# Designing a minibinder against a PadR family regulator

The target is a PadR family transcriptional regulator from Paenibacillus hunanensis, possibly a single domain of it. The site spans helices and neighbouring strands, mixing tyrosines and glycines with charged side chains.

Target sequence: MKSKNFIEIIILSVIAESDTYGYQLSKKINQINAEYLKLGEGTLYPCLSRLENKGYISSYMALTEGRERKYYSITTEGKTYLTNKIKEREGENKIILSLTRSFKEYGYE

Starting binder, 81 residues: SEDLKVRRYAGNPSLFEALERAYRRRRRGDPAADDADVAIIARGTGIDELTDDILSTMLLDFEDFLPEHGDEARRAIRAAQ

Predicted structure:
């Protein structure tokens, strides 16, 4: 169900709201909808690595309260990518809704 | 959430223990992860290619998890035995 692009959009959207580190990022995403969007290490960290390698996020180290944390920030290229992916998803959703129009009319008023 | 991680570790104690060992080696300044622990972590997380960069990032985040939920995870592991 969850595609690679879907997870990337979610992660980029959270980082675009504010710079964050992996532990905090995981907490934020799981709080959105823990039943639907359960993000484990096997998805999160490879996704962050891919986004950084593509130049859509960058990372920096910060020492906060005696602990090293790896913060992520969205890049200009990442913002463009995110915007385009949101538009692509909106277009896909419009197609699906168009094809299911008669179903919606029968299912509710 | 952290509850999901605690439950995961209760179902896979070897993963938690391998992460603890890797974390402690990193804190002592040991630059190399043990190959056995890398294999356990890769298998337990489902990461096909557990690079040093990915592992290092995971261990930084594990450092934040431990003081908040480490004892809870250890209790859950014991309860599952």
């Amino acid at each position: 169900m969850k595609s690679k692009n879907f997870i990337e959009i979610i992660i980029l959207s959270v980082i675009a709201e504010s710079d964050t580190y992996g532990y905090q990022l995981s907490k934020k995403i799981n709080q959105i909808n823990a039943e639907y969007l359960k993000l484990g290490e096997g998805t999160l960290y490879p996704c962050l690595s891919r986004l950084e390698n593509k130049g859509y996020i960058s990372s920096y180290m910060a020492l906060t309260e005696g602990r090293e944390r790896k913060y992520y920030s969205i890049t200009t290229e990442g913002k463009t990518y995110l915007t385009n992916k949101i538009k692509e998803r909106e277009g896909e959703n419009k197609i699906i809704l168009s094809l299911t129009r008669s179903f919606k009319e029968y299912g509710y008023e | 959430s952290e509850d999901l991680k605690v439950r995961r570790y209760a179902g896979n104690p070897s993963l938690f223990e391998a992460l603890e060992r890797a974390y402690r080696r990193r804190r002592r300044g040991d630059p190399a992860a043990d190959d056995a622990d890398v294999a356990i972590i890769a298998r337990g997380t489902g990461i096909d290619e557990l690079t040093d960069d990915i592992l290092s990032t995971m261990l930084l985040d594990f450092e934040d998890f431990l003081p908040e939920h480490g004892d809870e995870a250890r209790r859950a592991i014991r309860a599952a035995q």

All structures and outcomes here are computed predictions, untested by experiment. Each candidate is made from, and compared with, the template: the best design so far.

## 1. I54M

What happens when Ile54, in binder helix 4, becomes methionine?

Prediction: I54M is expected to enhance affinity. Isoleucine rests against target Ser49, while methionine also reaches Tyr45 and Pro46, probably helped by its longer, flexible chain. This candidate becomes the template.

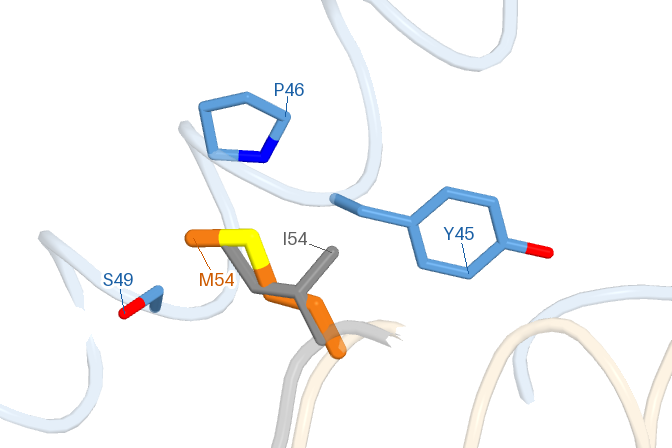
I54M beside target Tyr45, Pro46 and Ser49, with the old side chain gray, the new one orange and target residues blue. Only one of the repeated predictions is pictured each time, with dashes for its possible hydrogen bonds; the text goes by what most predictions agree on, which may be fewer bonds.

## 2. E68D

Does shortening Glu68 in binder helix 4 matter?

Prediction: The predicted effect of E68D is negative, so the template stays. Glutamate packs against and hydrogen-bonds to target Tyr23 and forms a salt bridge with Lys27. Aspartate loses these contacts, apparently for lack of reach, although binder Asp3 picks up a bond to target Tyr23.

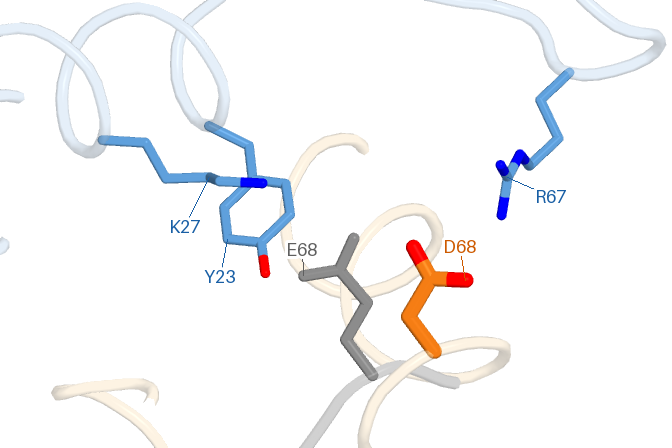
E68D with target Tyr23, Lys27 and Arg67.

## 3. K5H

What does histidine do in place of Lys5 in binder helix 1?

Prediction: K5H leaves expected affinity about the same and is not kept. Both side chains only graze the target near Glu41, so little seems to be at stake.

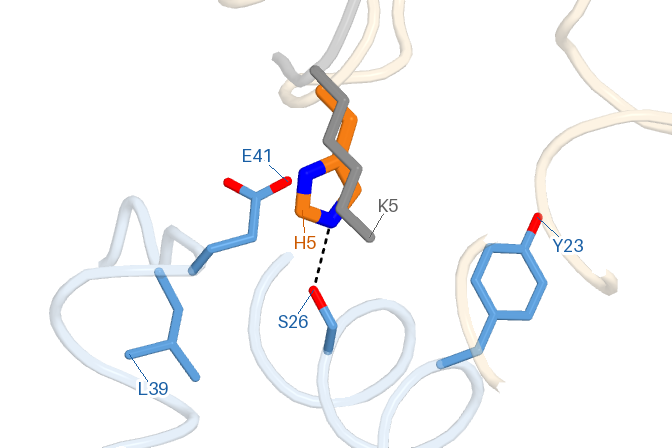
K5H near target Tyr23, Ser26, Leu39 and Glu41.

## 4. M54N

How does a polar amide compare with binder Met54?

Prediction: M54N is expected to reduce affinity greatly. Asparagine hydrogen-bonds to target Ser49 and still meets Tyr45, but gives up packing against Pro46 and Ser49. Nonpolar coverage appears to be worth more than the new bond, and methionine stays.

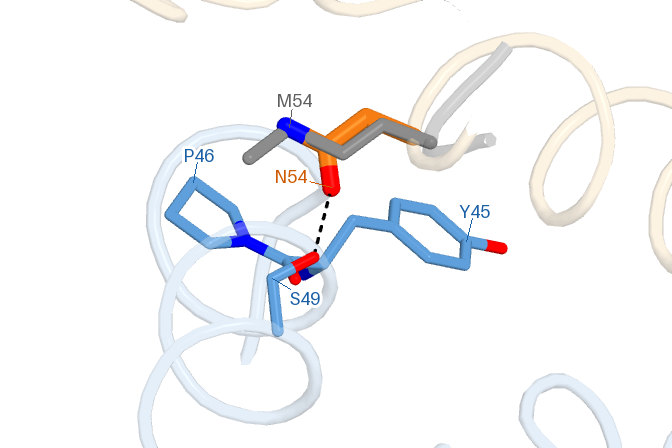
M54N against target Tyr45, Pro46 and Ser49.

## 5. D53F

What if Asp53 in binder helix 4 becomes aromatic?

Prediction: D53F has a strongly negative predicted effect and is dropped. Aspartate pairs with target Lys70, though it lies near the like-charged Glu52. Lost pairing or added bulk may be responsible, but the variant cannot be placed reliably on the target.

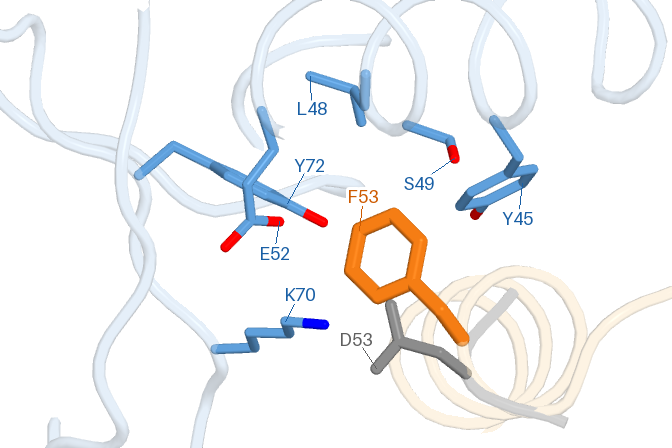
D53F overlaid on the template's pose, near target Ser49, Glu52 and Lys70.

## 6. D61N/D64N

What follows from neutralizing Asp61 and Asp64 in binder helix 4?

Prediction: D61N/D64N is expected to reduce affinity sharply, and both acids stay. Binder Asp61 hydrogen-bonds to the target's Tyr23 backbone and to Tyr45, while binder Asp64 forms salt bridges with target Arg67 and Arg69. Amides could weaken this network, but the binding arrangement is uncertain and the substitutions are not separated here.

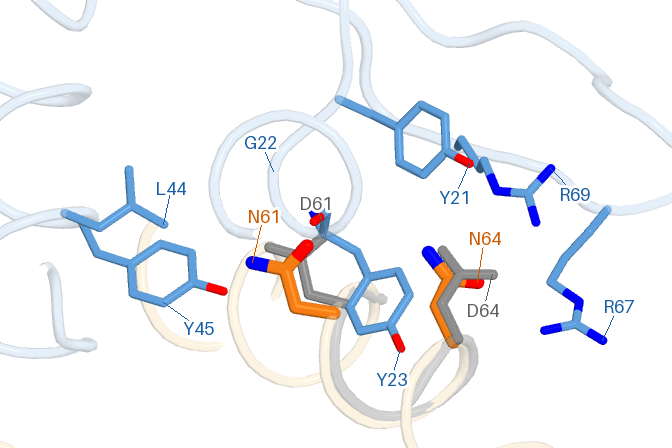
D61N/D64N overlaid on the template's pose, with target Tyr23, Tyr45, Arg67 and Arg69.

## 7. D53N/D61K

How does the binder respond to neutralizing Asp53 and reversing the charge of Asp61?

Prediction: For D53N/D61K the predicted effect is strongly negative, leaving the template unchanged. Lysine cannot accept the hydrogen bond that aspartate takes from the target's Tyr23 backbone. That is a plausible cause, but no dependable complex emerges, and D53N may contribute.

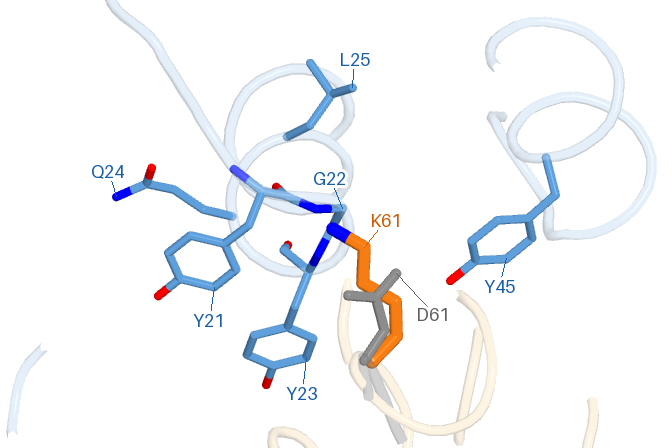
D61K overlaid on the template's pose, near target Gly22, Tyr23 and Tyr45.

## 8. E63D/P67A

What comes of shortening Glu63 and replacing Pro67 in binder helix 4?

Prediction: The predicted effect of E63D/P67A is positive, and both substitutions join I54M in the template. Binder Asp63 forms a salt bridge with target Arg67, replacing glutamate's packing and backbone hydrogen bond. Alanine, like proline, only brushes that arginine but may suit the helix better. Binder Leu60 also gains contact with target Met61, and binder Asp61 bonds to the target's Gly22 backbone. Neither substitution can be credited alone.

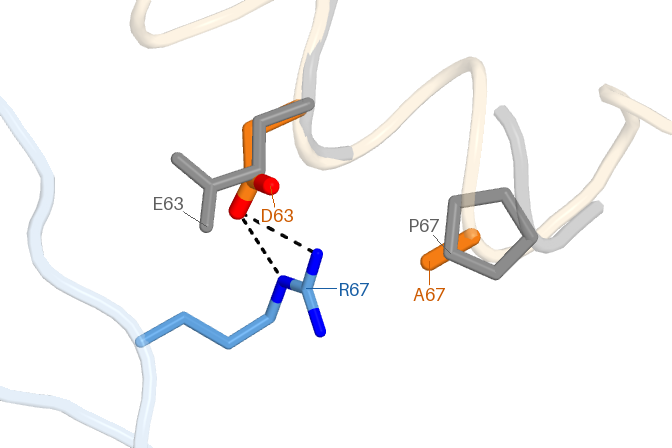
E63D/P67A beside target Arg67.

## 9. M58P

What does proline do in place of Met58 in binder helix 4?

Prediction: A large reduction in affinity is expected from M58P, which is discarded. Methionine lies against target Glu41 and Tyr45, while proline retains only the tyrosine. Binder Ile47 also leaves target Gly42 and Pro46, suggesting that proline distorts the helix and shifts the interface.

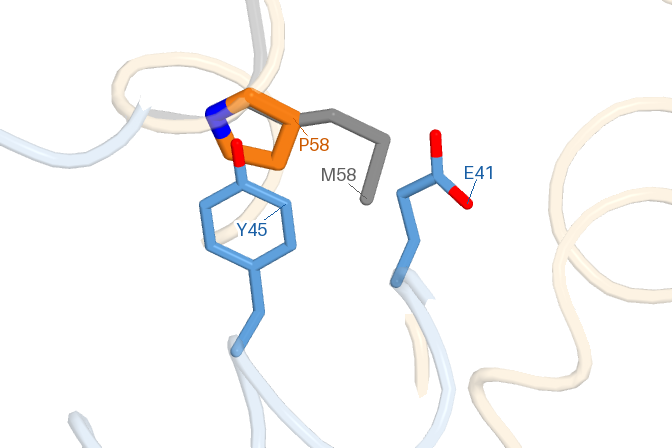
M58P with target Glu41 and Tyr45.

## 10. L4I/E68D

How does shortening binder Glu68 play out on this template, alongside isoleucine at position 4?

Prediction: The predicted effect of L4I/E68D is roughly neutral, and neither is kept. Binder Leu4 has no lasting contact, and isoleucine merely skims target Asn30. Aspartate loses the salt bridge to target Lys27 but this time holds Tyr23, which may explain the difference from candidate 2.

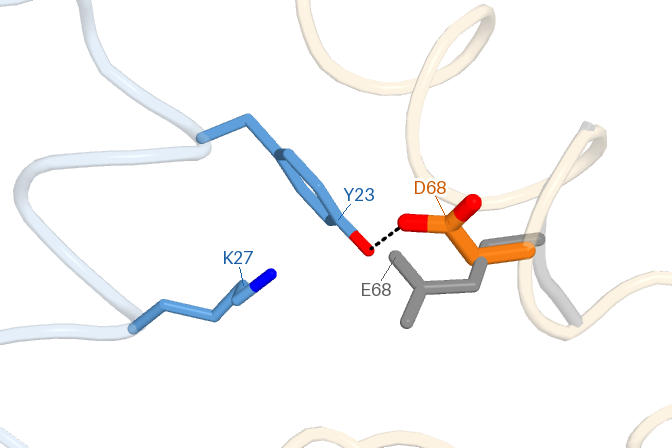
E68D with target Tyr23 and Lys27.

## 11. R8N

Does the charge of Arg8 in binder helix 1 matter?

Prediction: R8N is expected to make little difference to affinity, so arginine stays. Its salt bridge with target Glu41 disappears and asparagine makes no stable replacement, suggesting that this pairing is dispensable.

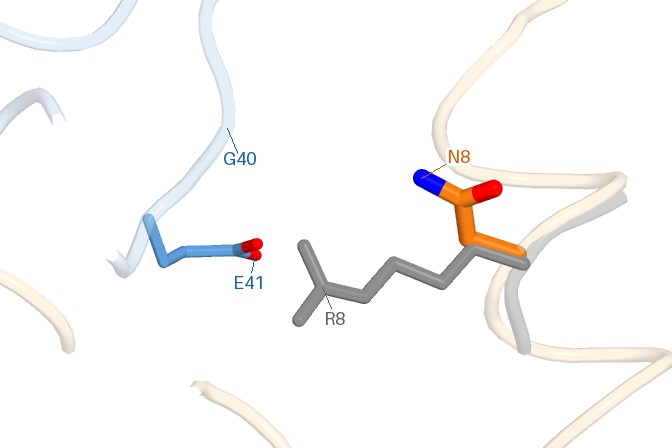
R8N near target Gly40 and Glu41.

## 12. T45K/D53Y

What if Thr45 in binder helix 3 becomes lysine while binder Asp53 becomes tyrosine?

Prediction: T45K/D53Y is expected to reduce affinity substantially and is rejected. Lysine keeps threonine's packing against target Glu41, adding a salt bridge there and a backbone bond to Gly42. Aspartate has no persistent contact in this template, whereas tyrosine meets target Ser49 and Glu52. Losses elsewhere may outweigh these gains: binder Tyr9 and Met58 release target Glu41, and binder Thr57 stops packing against target Lys70.

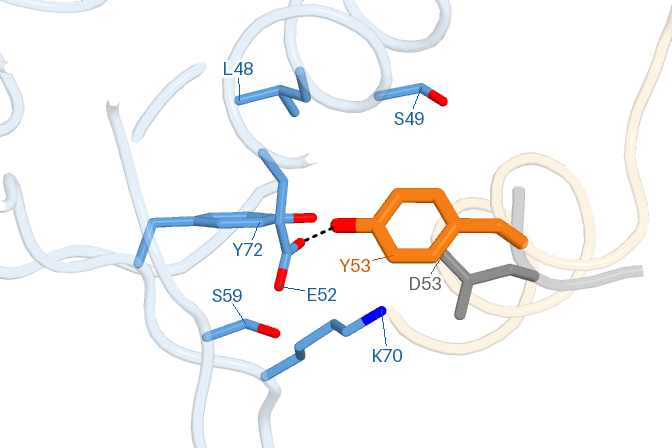
D53Y among target Ser49, Glu52 and Lys70.

## 13. E2R/L4V

What is the effect of changing Glu2 and Leu4, at the start of binder helix 1?

Prediction: With E2R/L4V, predicted affinity is essentially unchanged, and the template stands. Arginine gives up glutamate's packing against target Tyr23, apparently at little cost. Neither leucine nor valine engages the target consistently.

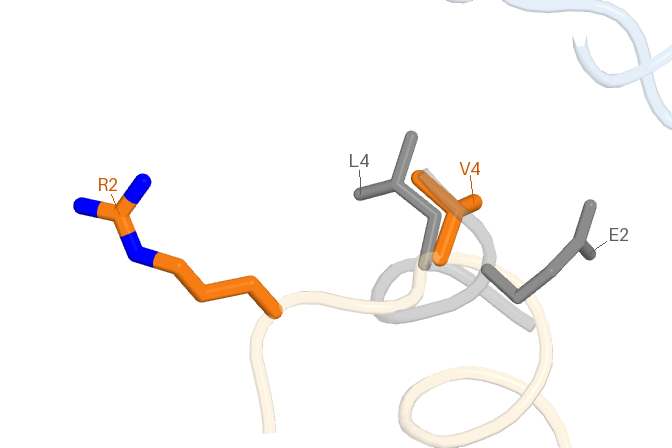
E2R/L4V with the old binder overlaid on the new pose and no target residue close enough to draw.

## 14. E2A/E68K

How does the binder fare with alanine for Glu2 and lysine for Glu68?

Prediction: E2A/E68K has a strongly negative predicted effect and is set aside. Both glutamates contact target Tyr23, and binder Glu68 pairs with target Lys27, which lysine could repel. The tolerance of position 2 in candidate 13 points toward E68K, but that substitution is not isolated and the variant's placement is unreliable.

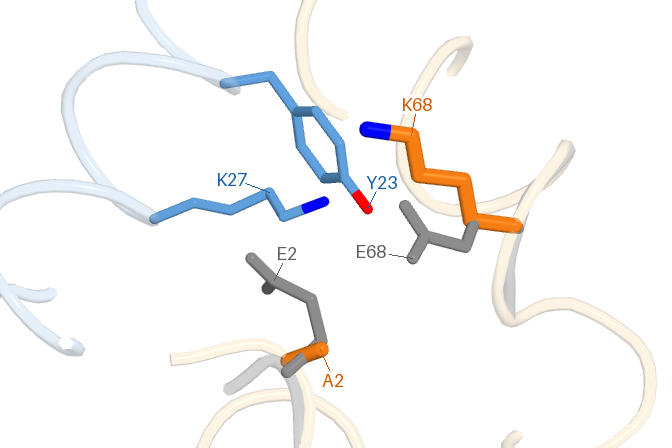
E2A/E68K overlaid on the template's pose, with target Tyr23 and Lys27.

## 15. R8H

How does histidine compare with binder Arg8?

Prediction: No appreciable change in affinity is expected from R8H, and it is not adopted. A hydrogen bond replaces the salt bridge to target Glu41, again suggesting that the charge is optional.

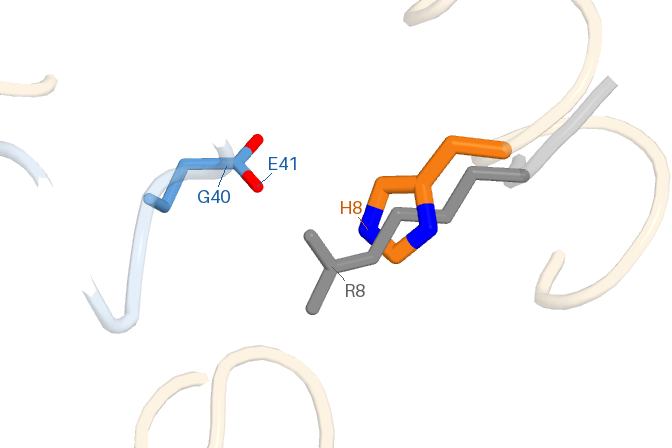
R8H near target Gly40 and Glu41.

## 16. M54D/L60M

What happens with aspartate at binder position 54 and methionine at 60?

Prediction: M54D/L60M is expected to reduce affinity and is not carried forward. Binder Met60 keeps leucine's contact with target Met61 and adds Lys70. Aspartate touches target Tyr45 and bonds to Ser49, but target Pro46 loses its packing with binder positions 54 and 47. The resemblance to M54N implicates aspartate without isolating it.

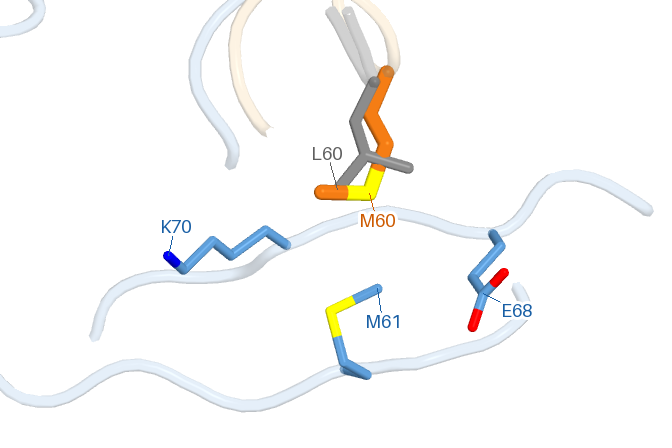
L60M with target Met61, Glu68 and Lys70.

## 17. D61F

What does an aromatic ring do in place of binder Asp61?

Prediction: The predicted effect of D61F is strongly negative, so aspartate remains. Phenylalanine lies against target Gly22, Tyr45, Leu48 and Tyr72, but loses the hydrogen bonds to Tyr45 and the Gly22 and Tyr23 backbone. Packing seems unable to replace them.

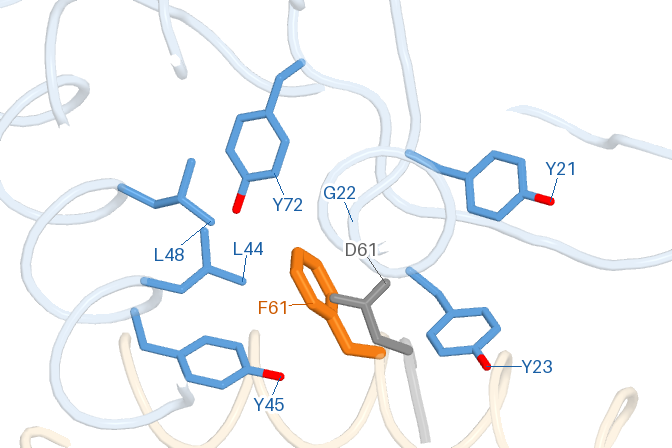
D61F among target Gly22, Tyr23, Tyr45, Leu48 and Tyr72.

## 18. D61N

What if binder Asp61 alone becomes its amide?

Prediction: D61N is expected to reduce affinity greatly and is not kept. Asparagine still bonds to the target's Tyr23 backbone and Tyr45, but loses the Gly22 bond and Tyr45 packing. With size nearly unchanged, this suggests that the site prefers a charged carboxylate, with both oxygens able to accept hydrogen bonds.

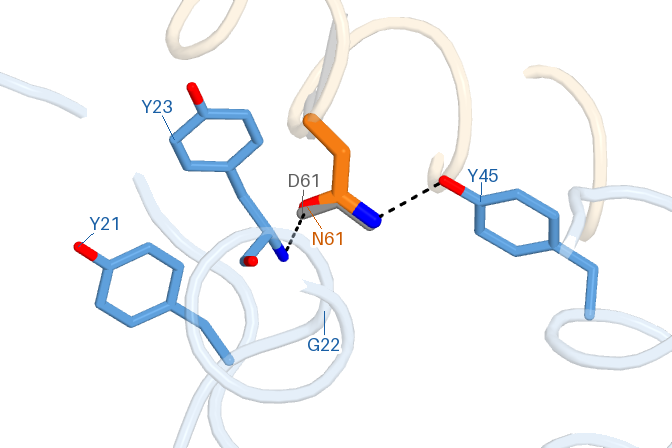
D61N with target Tyr21, Gly22, Tyr23 and Tyr45.

## What this target wants from a binder

The best design is candidate 8, carrying I54M/E63D/P67A, which together are expected to enhance affinity greatly over the start.

Final sequence: SEDLKVRRYAGNPSLFEALERAYRRRRRGDPAADDADVAIIARGTGIDELTDDMLSTMLLDFDDFLAEHGDEARRAIRAAQ

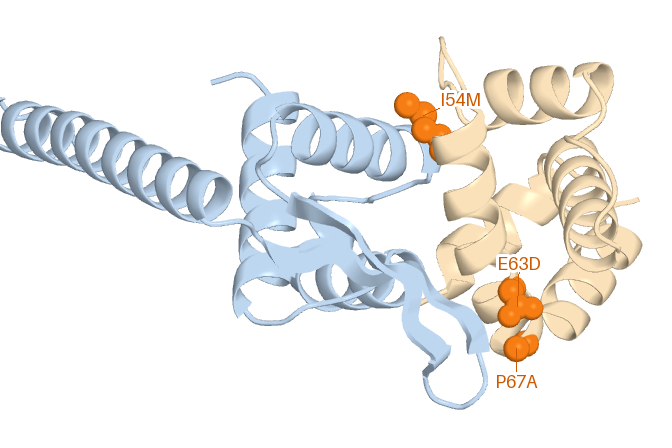
The final complex, with the target pale blue, the binder pale orange and side chains that differ from the start as orange spheres.

The predictions favor an interface carried by binder helix 4. Its clearest requirement is aspartate at 61, bonded to the target's Gly22 and Tyr23 backbone and to Tyr45. Binder Asp63, Asp64 and Glu68 complement target Arg67, Arg69 and Lys27, although Asp63 is supported only together with binder Ala67. At binder position 68, an acid that keeps contact with target Tyr23 seems preferred.

Flexible nonpolar side chains are favored at binder positions 54 and 58, where methionines cover target Pro46 and Tyr45. Binder Ile47, Thr57 and Phe65 add packing but are untested, while positions 2, 4, 5 and 8 in helix 1 each tolerate some change.

The predictions disfavor replacing binder Asp61, short polar residues at 54, proline at 58, aromatics at 53 and probably a positive charge at 68. New contacts alone do not ensure better predicted affinity, especially when established ones are lost.